# Side chains at an antibody interface with a CsbD family protein

The target is a CsbD family protein: MNWDKIEGNWKQMKGDVKTRWGKLTDDQLDVIDGKREKLAGQLQESYGIGREEAEQQIKEFEDSSR

Starting antibody Fv, with heavy (H:) and light (L:) chains each numbered sequentially: VH: EVQLVESGGGLVKPGGSLRLSCAASGFTFSDFIMNWVRQAPGKGLEWVGRINKKRFGAPTDYAAPVKGRFTISRDDSKNTLYLQMNSLKSEDTAVYYCTTGDFSDDEGYGKDYWGQGTLVTVSS VL: QSVLTQPPSVSGAPGQRVTISCTGSSSNIGRGLFVYWYQQLPGTAPKLIIYGNNKRPSGVPDRFSASKSGPSASLAITGLQAEDEADYYCQSLDLGLGGVWVFGTGTKVTVL

Backbone model:
Amino acid sequence: MNWDKIEGNWKQMKGDVKTRWGKLTDDQLDVIDGKREKLAGQLQESYGIGREEAEQQIKEFEDSSR
Amino acid sequence: EVQLVESGGGLVKPGGSLRLSCAASGFTFSDFIMNWVRQAPGKGLEWVGRINKKRFGAPTDYAAPVKGRFTISRDDSKNTLYLQMNSLKSEDTAVYYCTTGDFSDDEGYGKDYWGQGTLVTVSS
Amino acid sequence: QSVLTQPPSVSGAPGQRVTISCTGSSSNIGRGLFVYWYQQLPGTAPKLIIYGNNKRPSGVPDRFSASKSGPSASLAITGLQAEDEADYYCQSLDLGLGGVWVFGTGTKVTVL
Repeated sequence: MNWDKIEGNWKQMKGDVKTRWGKLTDDQLDVIDGKREKLAGQLQESYGIGREEAEQQIKEFEDSSR
Repeated sequence: EVQLVESGGGLVKPGGSLRLSCAASGFTFSDFIMNWVRQAPGKGLEWVGRINKKRFGAPTDYAAPVKGRFTISRDDSKNTLYLQMNSLKSEDTAVYYCTTGDFSDDEGYGKDYWGQGTLVTVSS
Repeated sequence: QSVLTQPPSVSGAPGQRVTISCTGSSSNIGRGLFVYWYQQLPGTAPKLIIYGNNKRPSGVPDRFSASKSGPSASLAITGLQAEDEADYYCQSLDLGLGGVWVFGTGTKVTVL
């Protein structure tokens, strides 16, 4: 699934996002609102990782989503 | 020049407490997530825990063996990271390092900063 | 706590190639998370030599290289030199444990 489809289905996808990144809260997911850039920024902060690593994790999530 | 300097290590009996400090200089300390990593003599590296930035409430995460006994805190006004160690066990004997881990800019250049370490010995 | 598995030691003559394996699980390396490699010279703090699976920080010679496949990673040192004698650790984030760091068991490289 590409990110445009994930963003368009964000309400349904939030559960999968929380399963993959258990540190993300419901409030943080609402702020993210399906925006890839906001998810990347939140992963950097919540997991103490760089931008390139956050983007790679998002790509893995995108590629593994139906 | 970036420096991280640990202090506060020493000899302590099982069940005792010790507080380590990590003094930071040469970078904007408040912009960093900080980690503690330990190494028992002759053994490998073991992650102890992490403290996030103050602007997010400085949340902490801990390795399972130290949860409930160790507390990481930070004082950004003093550029100092702390590790409070309670209920110490002999298996906590190690050199303790503070580190940023991999710090990279948006282009991903990779750079880490480590202190020299401070030895904690837990022995009867 | 989770650990990444490495051989305890490897050795090679000067100029030779050695490899160090690092085997993880589906919650760390096997989930596609980045692998980092550290060199620790005797009596010193660790130093990052590989980040982002296969990238070298500035100042690290190109005779150090790394790769990742599935739950496993590998560090290679070619043109082995006496100063490469050190302990080497892989490291990854582990999402199954709430985003903790997990280190490899460590490998001592001996130059014969």

Every structure and binding effect here is a computer prediction, not a measurement.

## The CDR3 loops and CDR-L1

With L:L93F, the binder's predicted grip on the target is much looser than before. L:Leu93, in CDR-L3, rests against the target's Tyr47 and Ile49, whereas the phenylalanine version cannot be placed reliably on the target. A rigid ring may not fit where leucine does. The starting design remains the parent, the best design so far, on which each candidate is built.

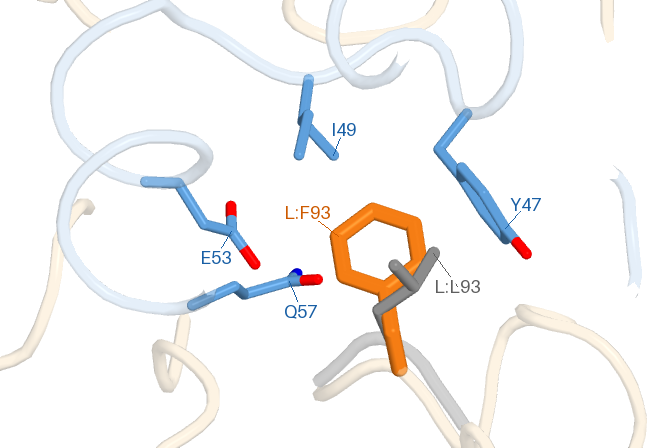
L:L93F near the target's Tyr47 and Ile49, with the old side chain in gray, the new one in orange and target residues in blue. Throughout, dashed lines are the polar contacts of just the one model drawn; the text follows the consensus of the predictions, so the two can differ.

For H:S104R, predicted affinity is similar to the parent's. H:Ser104 in CDR-H3 only grazes the target's Gly50. Arginine also brushes Gln44 but finds no salt bridge, and L:Leu93 loses its contact with Tyr47. The swap is not kept.

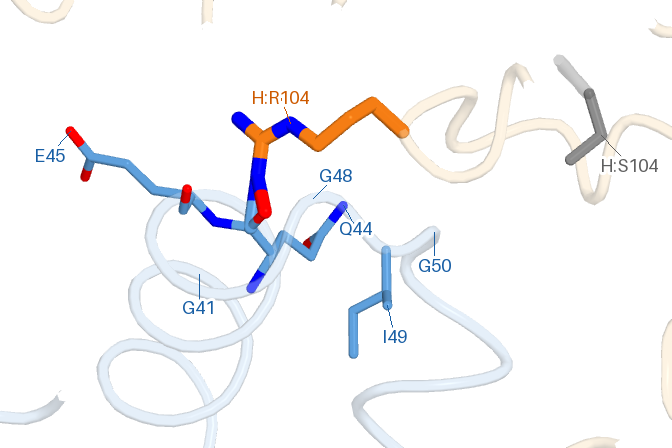
H:S104R near the target's Gln44 and Gly50, with the old binder laid onto the new pose.

The candidate with H:E107R and L:L33S is predicted to be a much stronger hit than the parent. In CDR-L1, leucine's packing against the target's Gln57 gives way to a serine hydrogen bond, and L:Leu95 now reaches Gln57 too. Position H:107 in CDR-H3 has no lasting contact either way, though reversing its charge could suit this glutamate-rich site. Neither swap can take the credit alone, and both go into the new parent.

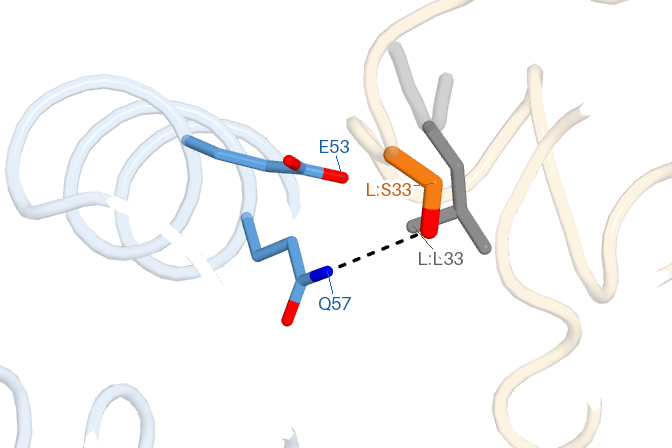
L:L33S beside the target's Glu53 and Gln57.

Put simply, L:G30I is predicted to make this binder stick much less tightly. L:Gly30 lightly touches the target's Glu60, and isoleucine holds no contact at all. That small loss hardly explains the drop; perhaps CDR-L1 needs a backbone shape that glycine allows and a branched residue resists. Glycine stays.

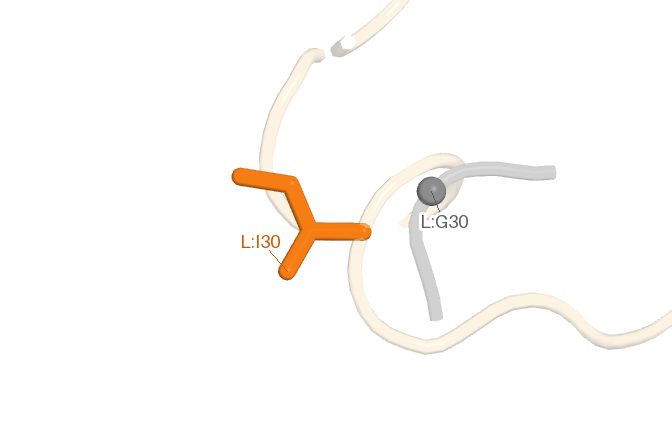
L:G30I, with no target residue close enough to be drawn.

It seems from the prediction that the L:L95N variant binds far less strongly than the parent. L:Leu95 in CDR-L3 nestles against the target's Trp21, Tyr47 and Gln57. Asparagine leaves no trustworthy model of the complex, plausibly because a polar amide is a poor substitute against two aromatic rings. The parent stands.

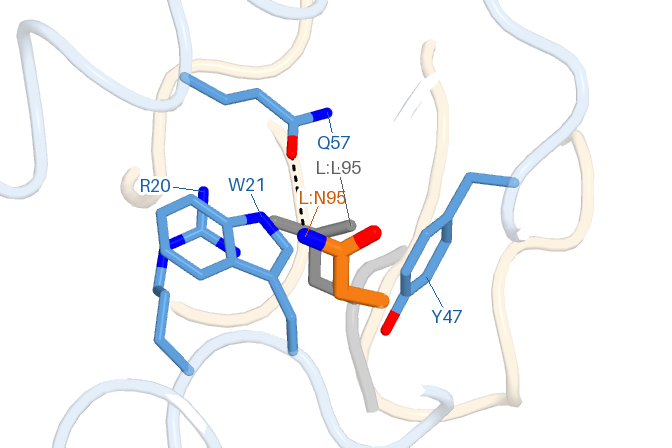
L:L95N near the target's Arg20, Trp21, Tyr47 and Gln57.

The predicted affinity conferred by L:Y36R with L:L97S roughly equals the parent's. The hydrogen bond from L:Tyr36 to the target's Glu53 becomes a salt bridge, while L:97 stays out of steady contact. A salt bridge is not automatically an upgrade, since charged groups pay to shed their water. Neither swap is kept.

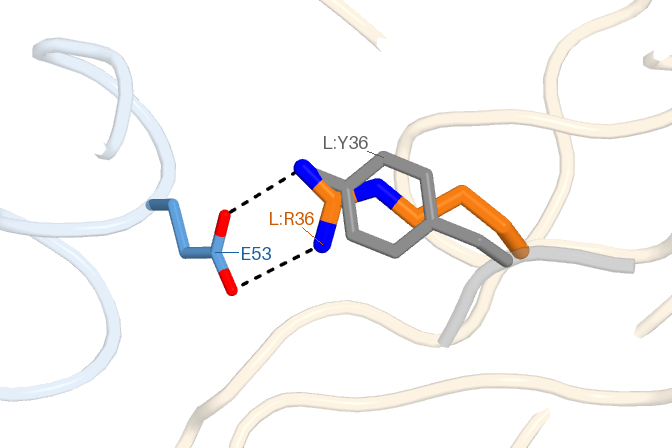
L:Y36R beside the target's Glu53.

## Contacts along the target's helices and loops

With H:N52L and L:F34L together, the modelled grip is much looser. H:Asn52 in CDR-H2 hydrogen-bonds to the backbone of the target's Glu45, which leucine's side chain cannot do; it leans on Gly48 instead. At L:34, leucine still meets Glu53 and Gln56 but loses phenylalanine's contact with Glu52 and the backbone hydrogen bond to Glu53. The L:Ser33 bond to Gln57 also goes, while L:Arg31 gains backbone bonds involving the target's Thr19 and Arg20. Either swap could be responsible, and both are dropped.

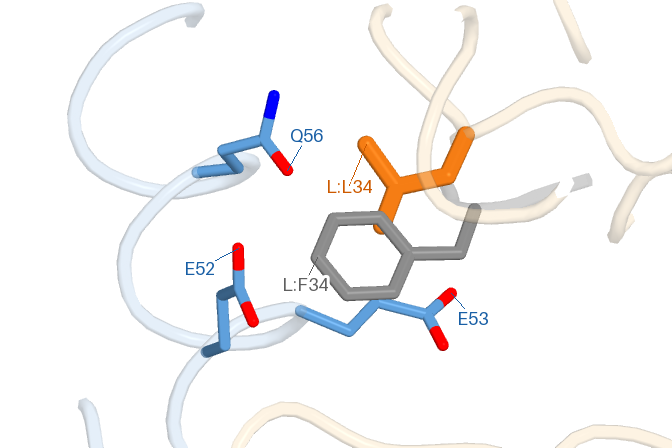
L:F34L against the target's Glu52, Glu53 and Gln56.

For H:S104W, computed affinity is about level with the parent's. Tryptophan lies against the target's Ile49 and Gly50, where serine hardly reaches Gly50. With serine, arginine and tryptophan all faring alike, this looks like a tolerant position where extra contact earns little. Serine stays.

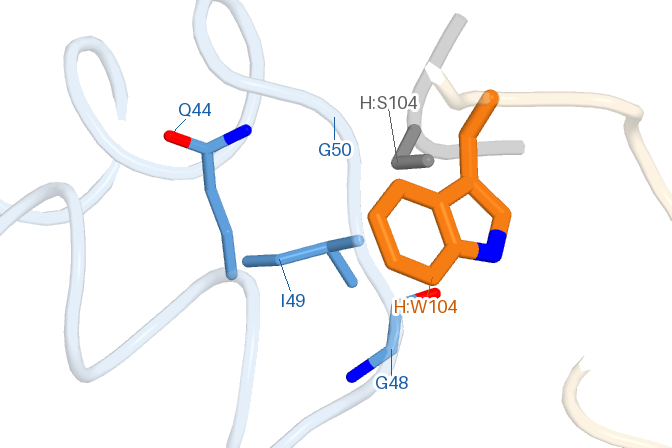
H:S104W near the target's Ile49 and Gly50.

The binder with L:L95Q is a much weaker predicted hit than the parent. Leucine's contacts with the target's Trp21, Tyr47 and Gln57 give way to no dependable binding arrangement. Glutamine is longer than asparagine and fares poorly too, which points to polarity more than reach. Leucine is retained.

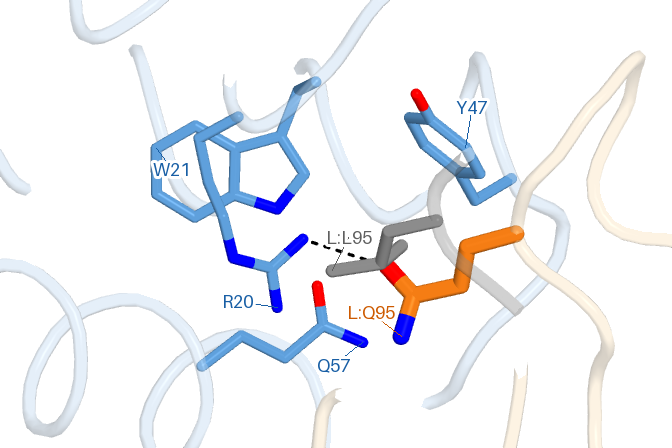
L:L95Q near the target's Arg20, Trp21, Tyr47 and Gln57.

In short, L:G98S is expected to make the binder stick less tightly. Both residues at this CDR-L3 position just skim the target's Lys23, so the differences lie elsewhere. L:Arg31 gains backbone hydrogen bonds involving the target's Thr19 and Arg20, and L:Leu95 gains one with Gly22, but L:Ser33 lets go of Gln57. Serine may shift the loops into a less favorable arrangement despite the added bonds. It is not kept.

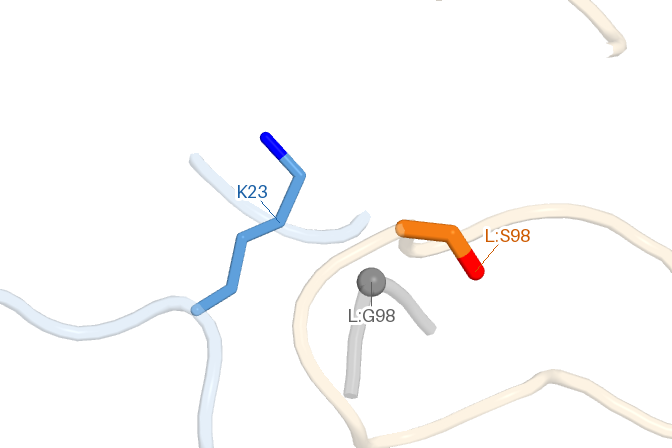
L:G98S beside the target's Lys23.

The variant with L:R31S and L:S33F seems, in the model, to bind about as strongly as the parent. Serine at L:31 removes a positive charge next to the target's Arg20 and hydrogen-bonds to Arg20 and Gln57. Phenylalanine at L:33 trades the Gln57 hydrogen bond for packing against Ile49, Glu53 and Gln57, while L:Leu95 loses Trp21 and Gln57. Gains and losses may cancel, and the parent is unchanged.

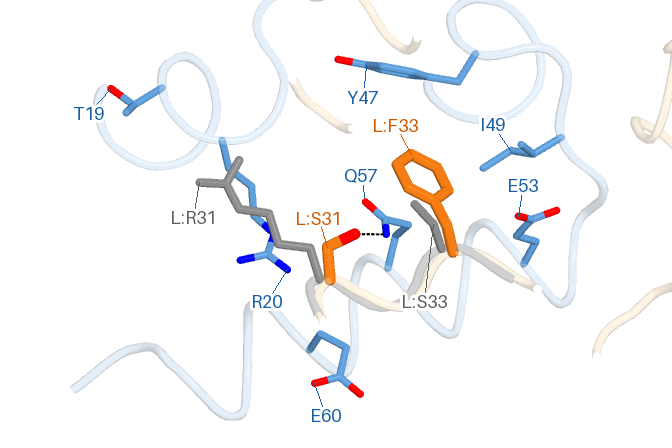
L:R31S and L:S33F near the target's Arg20, Ile49, Glu53 and Gln57.

## CDR-H3 and the light-chain surface

The predicted affinity conferred by H:G101K exceeds the parent's. Neither glycine nor lysine makes a lasting target contact here, but nearby H:Phe103 now settles against the target's Gly50. The effect is probably indirect, through the shape of CDR-H3 or added positive charge near an acidic surface. This candidate becomes the parent.

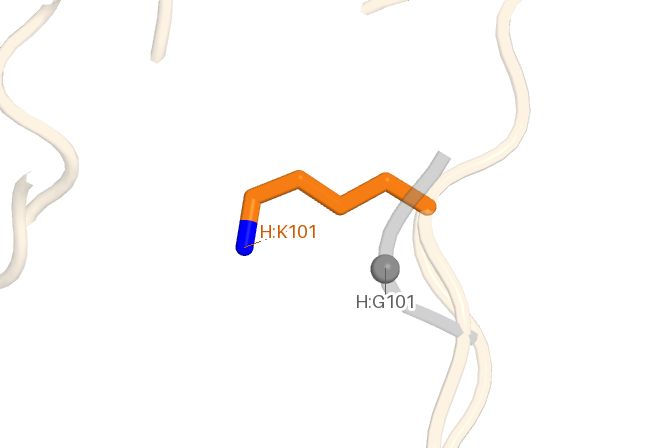
H:G101K, with the old binder laid onto the new pose and no target residue close enough to be drawn.

With L:Y36W and L:L95A, the predicted grip is far looser than the parent's. Tryptophan loses tyrosine's hydrogen bond and only grazes the target's Glu53. Alanine just brushes Arg20 and Tyr47, where leucine covers Trp21, Tyr47 and Gln57. The drop fits the other L:95 results, though the tryptophan may share the blame. Neither is carried forward.

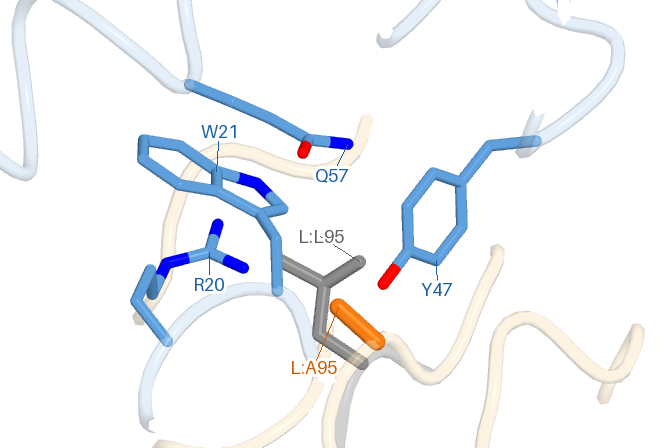
L:L95A near the target's Arg20, Trp21, Tyr47 and Gln57.

For L:R31A, predicted affinity is higher than the parent's. L:Arg31 lies against the target's Arg20, putting two positive charges together. Alanine makes only glancing contact with Arg20, Gln57 and Glu60, and L:Leu95 now packs against Arg20. Relief from repulsion is a likely reason, and the earlier serine here may have had a similar benefit masked by its partner swap. L:R31A joins the parent.

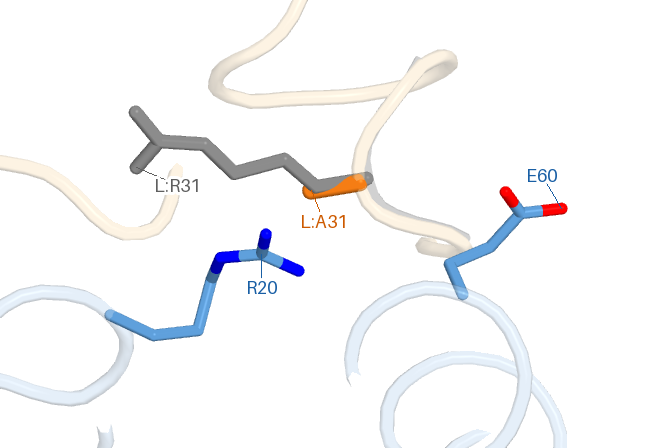
L:R31A near the target's Arg20 and Glu60.

The binder with L:S33D is predicted to be a far weaker hit than the parent. Aspartate keeps the hydrogen bond to the target's Gln57 but brings a negative charge close to Glu53. That repulsion probably outweighs both the bond and a contact gained between L:Leu93 and Ile49. Serine stays.

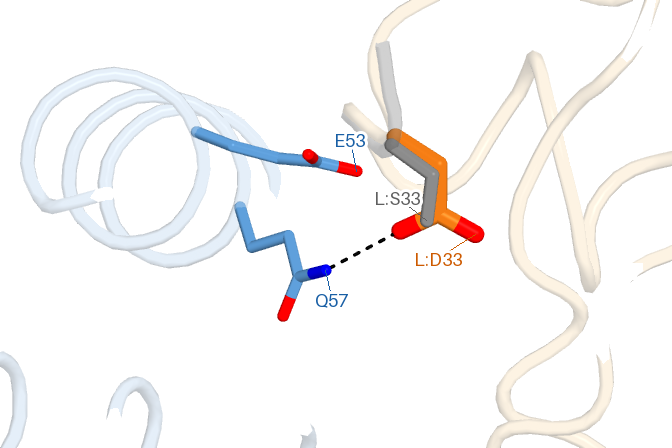
L:S33D beside the target's Glu53 and Gln57.

## CDR-H2 and CDR-L1

Put simply, H:N52R should leave the binder sticking about as before, according to the prediction. Arginine preserves the hydrogen bond to the backbone of the target's Glu45 and adds packing against Ser46, but it also approaches the positive Lys23. These effects may offset each other, and the swap is not taken up.

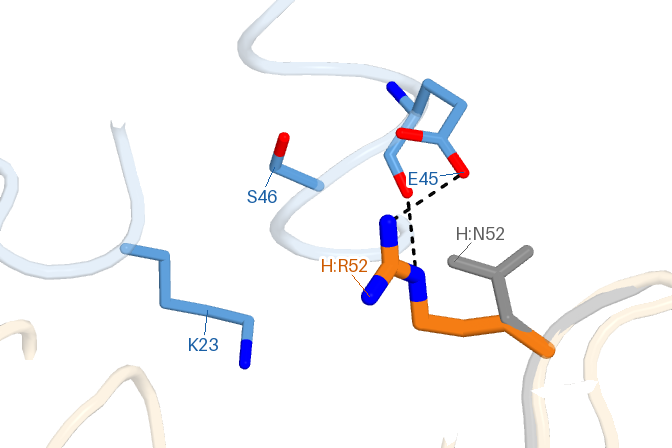
H:N52R near the target's Lys23, Glu45 and Ser46.

It appears that the L:S33Q variant binds much less strongly than the parent in the model. Glutamine both hydrogen-bonds to the target's Gln57 and presses against it, and L:Ala31 gains a backbone bond to Arg20, but L:Leu95 loses Gln57. A longer side chain may displace that leucine contact, which is also missing with leucine or phenylalanine at L:33. Since the phenylalanine candidate holds level with its partner swap, this is at best a partial explanation. Serine is kept.

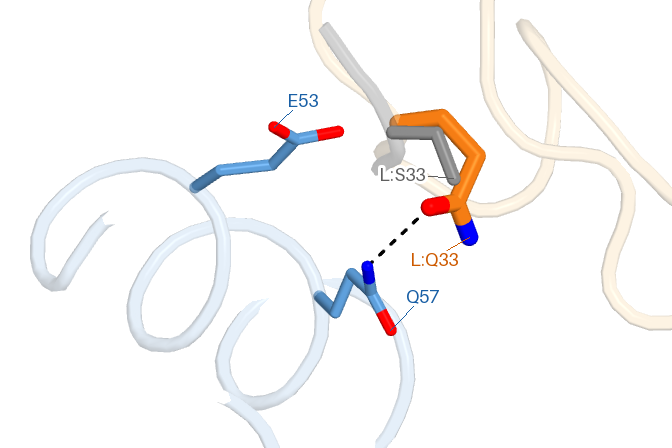
L:S33Q beside the target's Glu53 and Gln57.

The computed affinity conferred by H:F56Y about matches the parent's. Either ring in CDR-H2 lies against the target's Glu45, and the added hydroxyl finds no hydrogen bond to the target. The parent stays as it is.

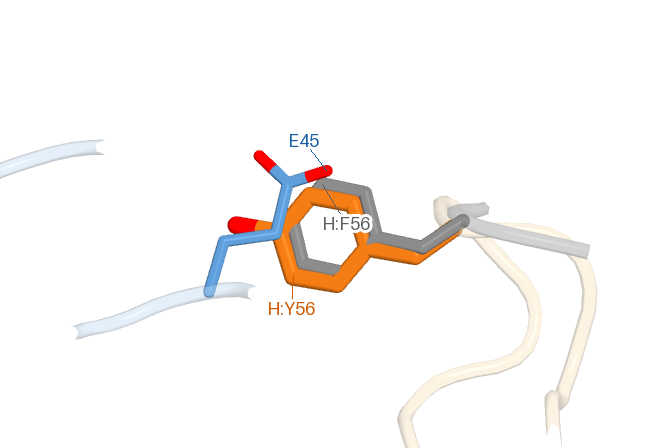
H:F56Y against the target's Glu45.

## What the target wants from a binder

The best design carries H:G101K, H:E107R, L:R31A and L:L33S. It is predicted to bind much more strongly than the starting design, with a confidently modelled interface.

Its sequence: VH: EVQLVESGGGLVKPGGSLRLSCAASGFTFSDFIMNWVRQAPGKGLEWVGRINKKRFGAPTDYAAPVKGRFTISRDDSKNTLYLQMNSLKSEDTAVYYCTTKDFSDDRGYGKDYWGQGTLVTVSS VL: QSVLTQPPSVSGAPGQRVTISCTGSSSNIGAGSFVYWYQQLPGTAPKLIIYGNNKRPSGVPDRFSASKSGPSASLAITGLQAEDEADYYCQSLDLGLGGVWVFGTGTKVTVL

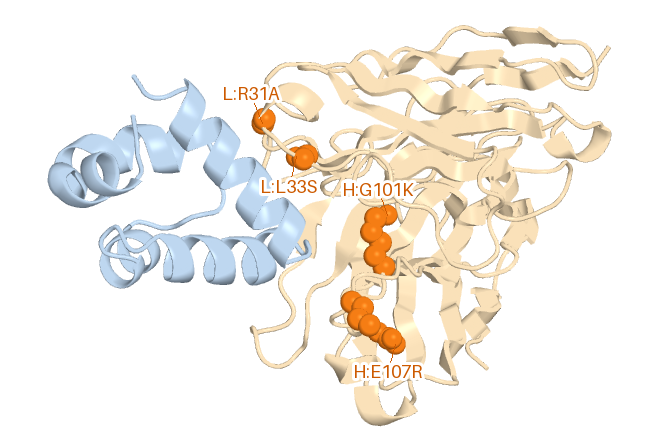
The whole final complex, with the target in pale blue, the binder in pale orange and side chains that differ from the start as orange spheres.

The predictions favor leucines at L:93 and L:95, the first against the target's Tyr47 and the second across Arg20, Trp21, Tyr47 and Gln57. Avoid phenylalanine at L:93 and polar amides at L:95; alanine there also fares poorly, though only in a paired swap.

Along the target's acidic helix, they favor a small, neutral hydrogen-bonding residue at L:33 for Gln57, with serine clearly preferred to aspartate or glutamine. L:Phe34 covers Glu52, Glu53 and Gln56, L:Tyr36 donates a hydrogen bond to Glu53, and L:Lys55 pairs with Glu52. The glycines at L:30 and L:98 are best left alone.

On the heavy chain, the better candidates keep a hydrogen-bond donor at H:52 and an aromatic ring at H:56 for the target's Glu45. H:Ile33 meets Gly48, H:Phe103 covers Ile49 and Gly50, and H:Asp61 forms a salt bridge with Lys23, although these three are never varied. Extra bulk at H:104 brings no predicted gain.

Finally, the predictions favor placing charge with care. The best design has positive residues at H:101 and H:107, out of steady contact with the target, but new arginines at H:52, H:104 and L:36 come with no improvement. Keep L:31 small and neutral beside the target's Arg20, and keep negative charge away from its Glu53.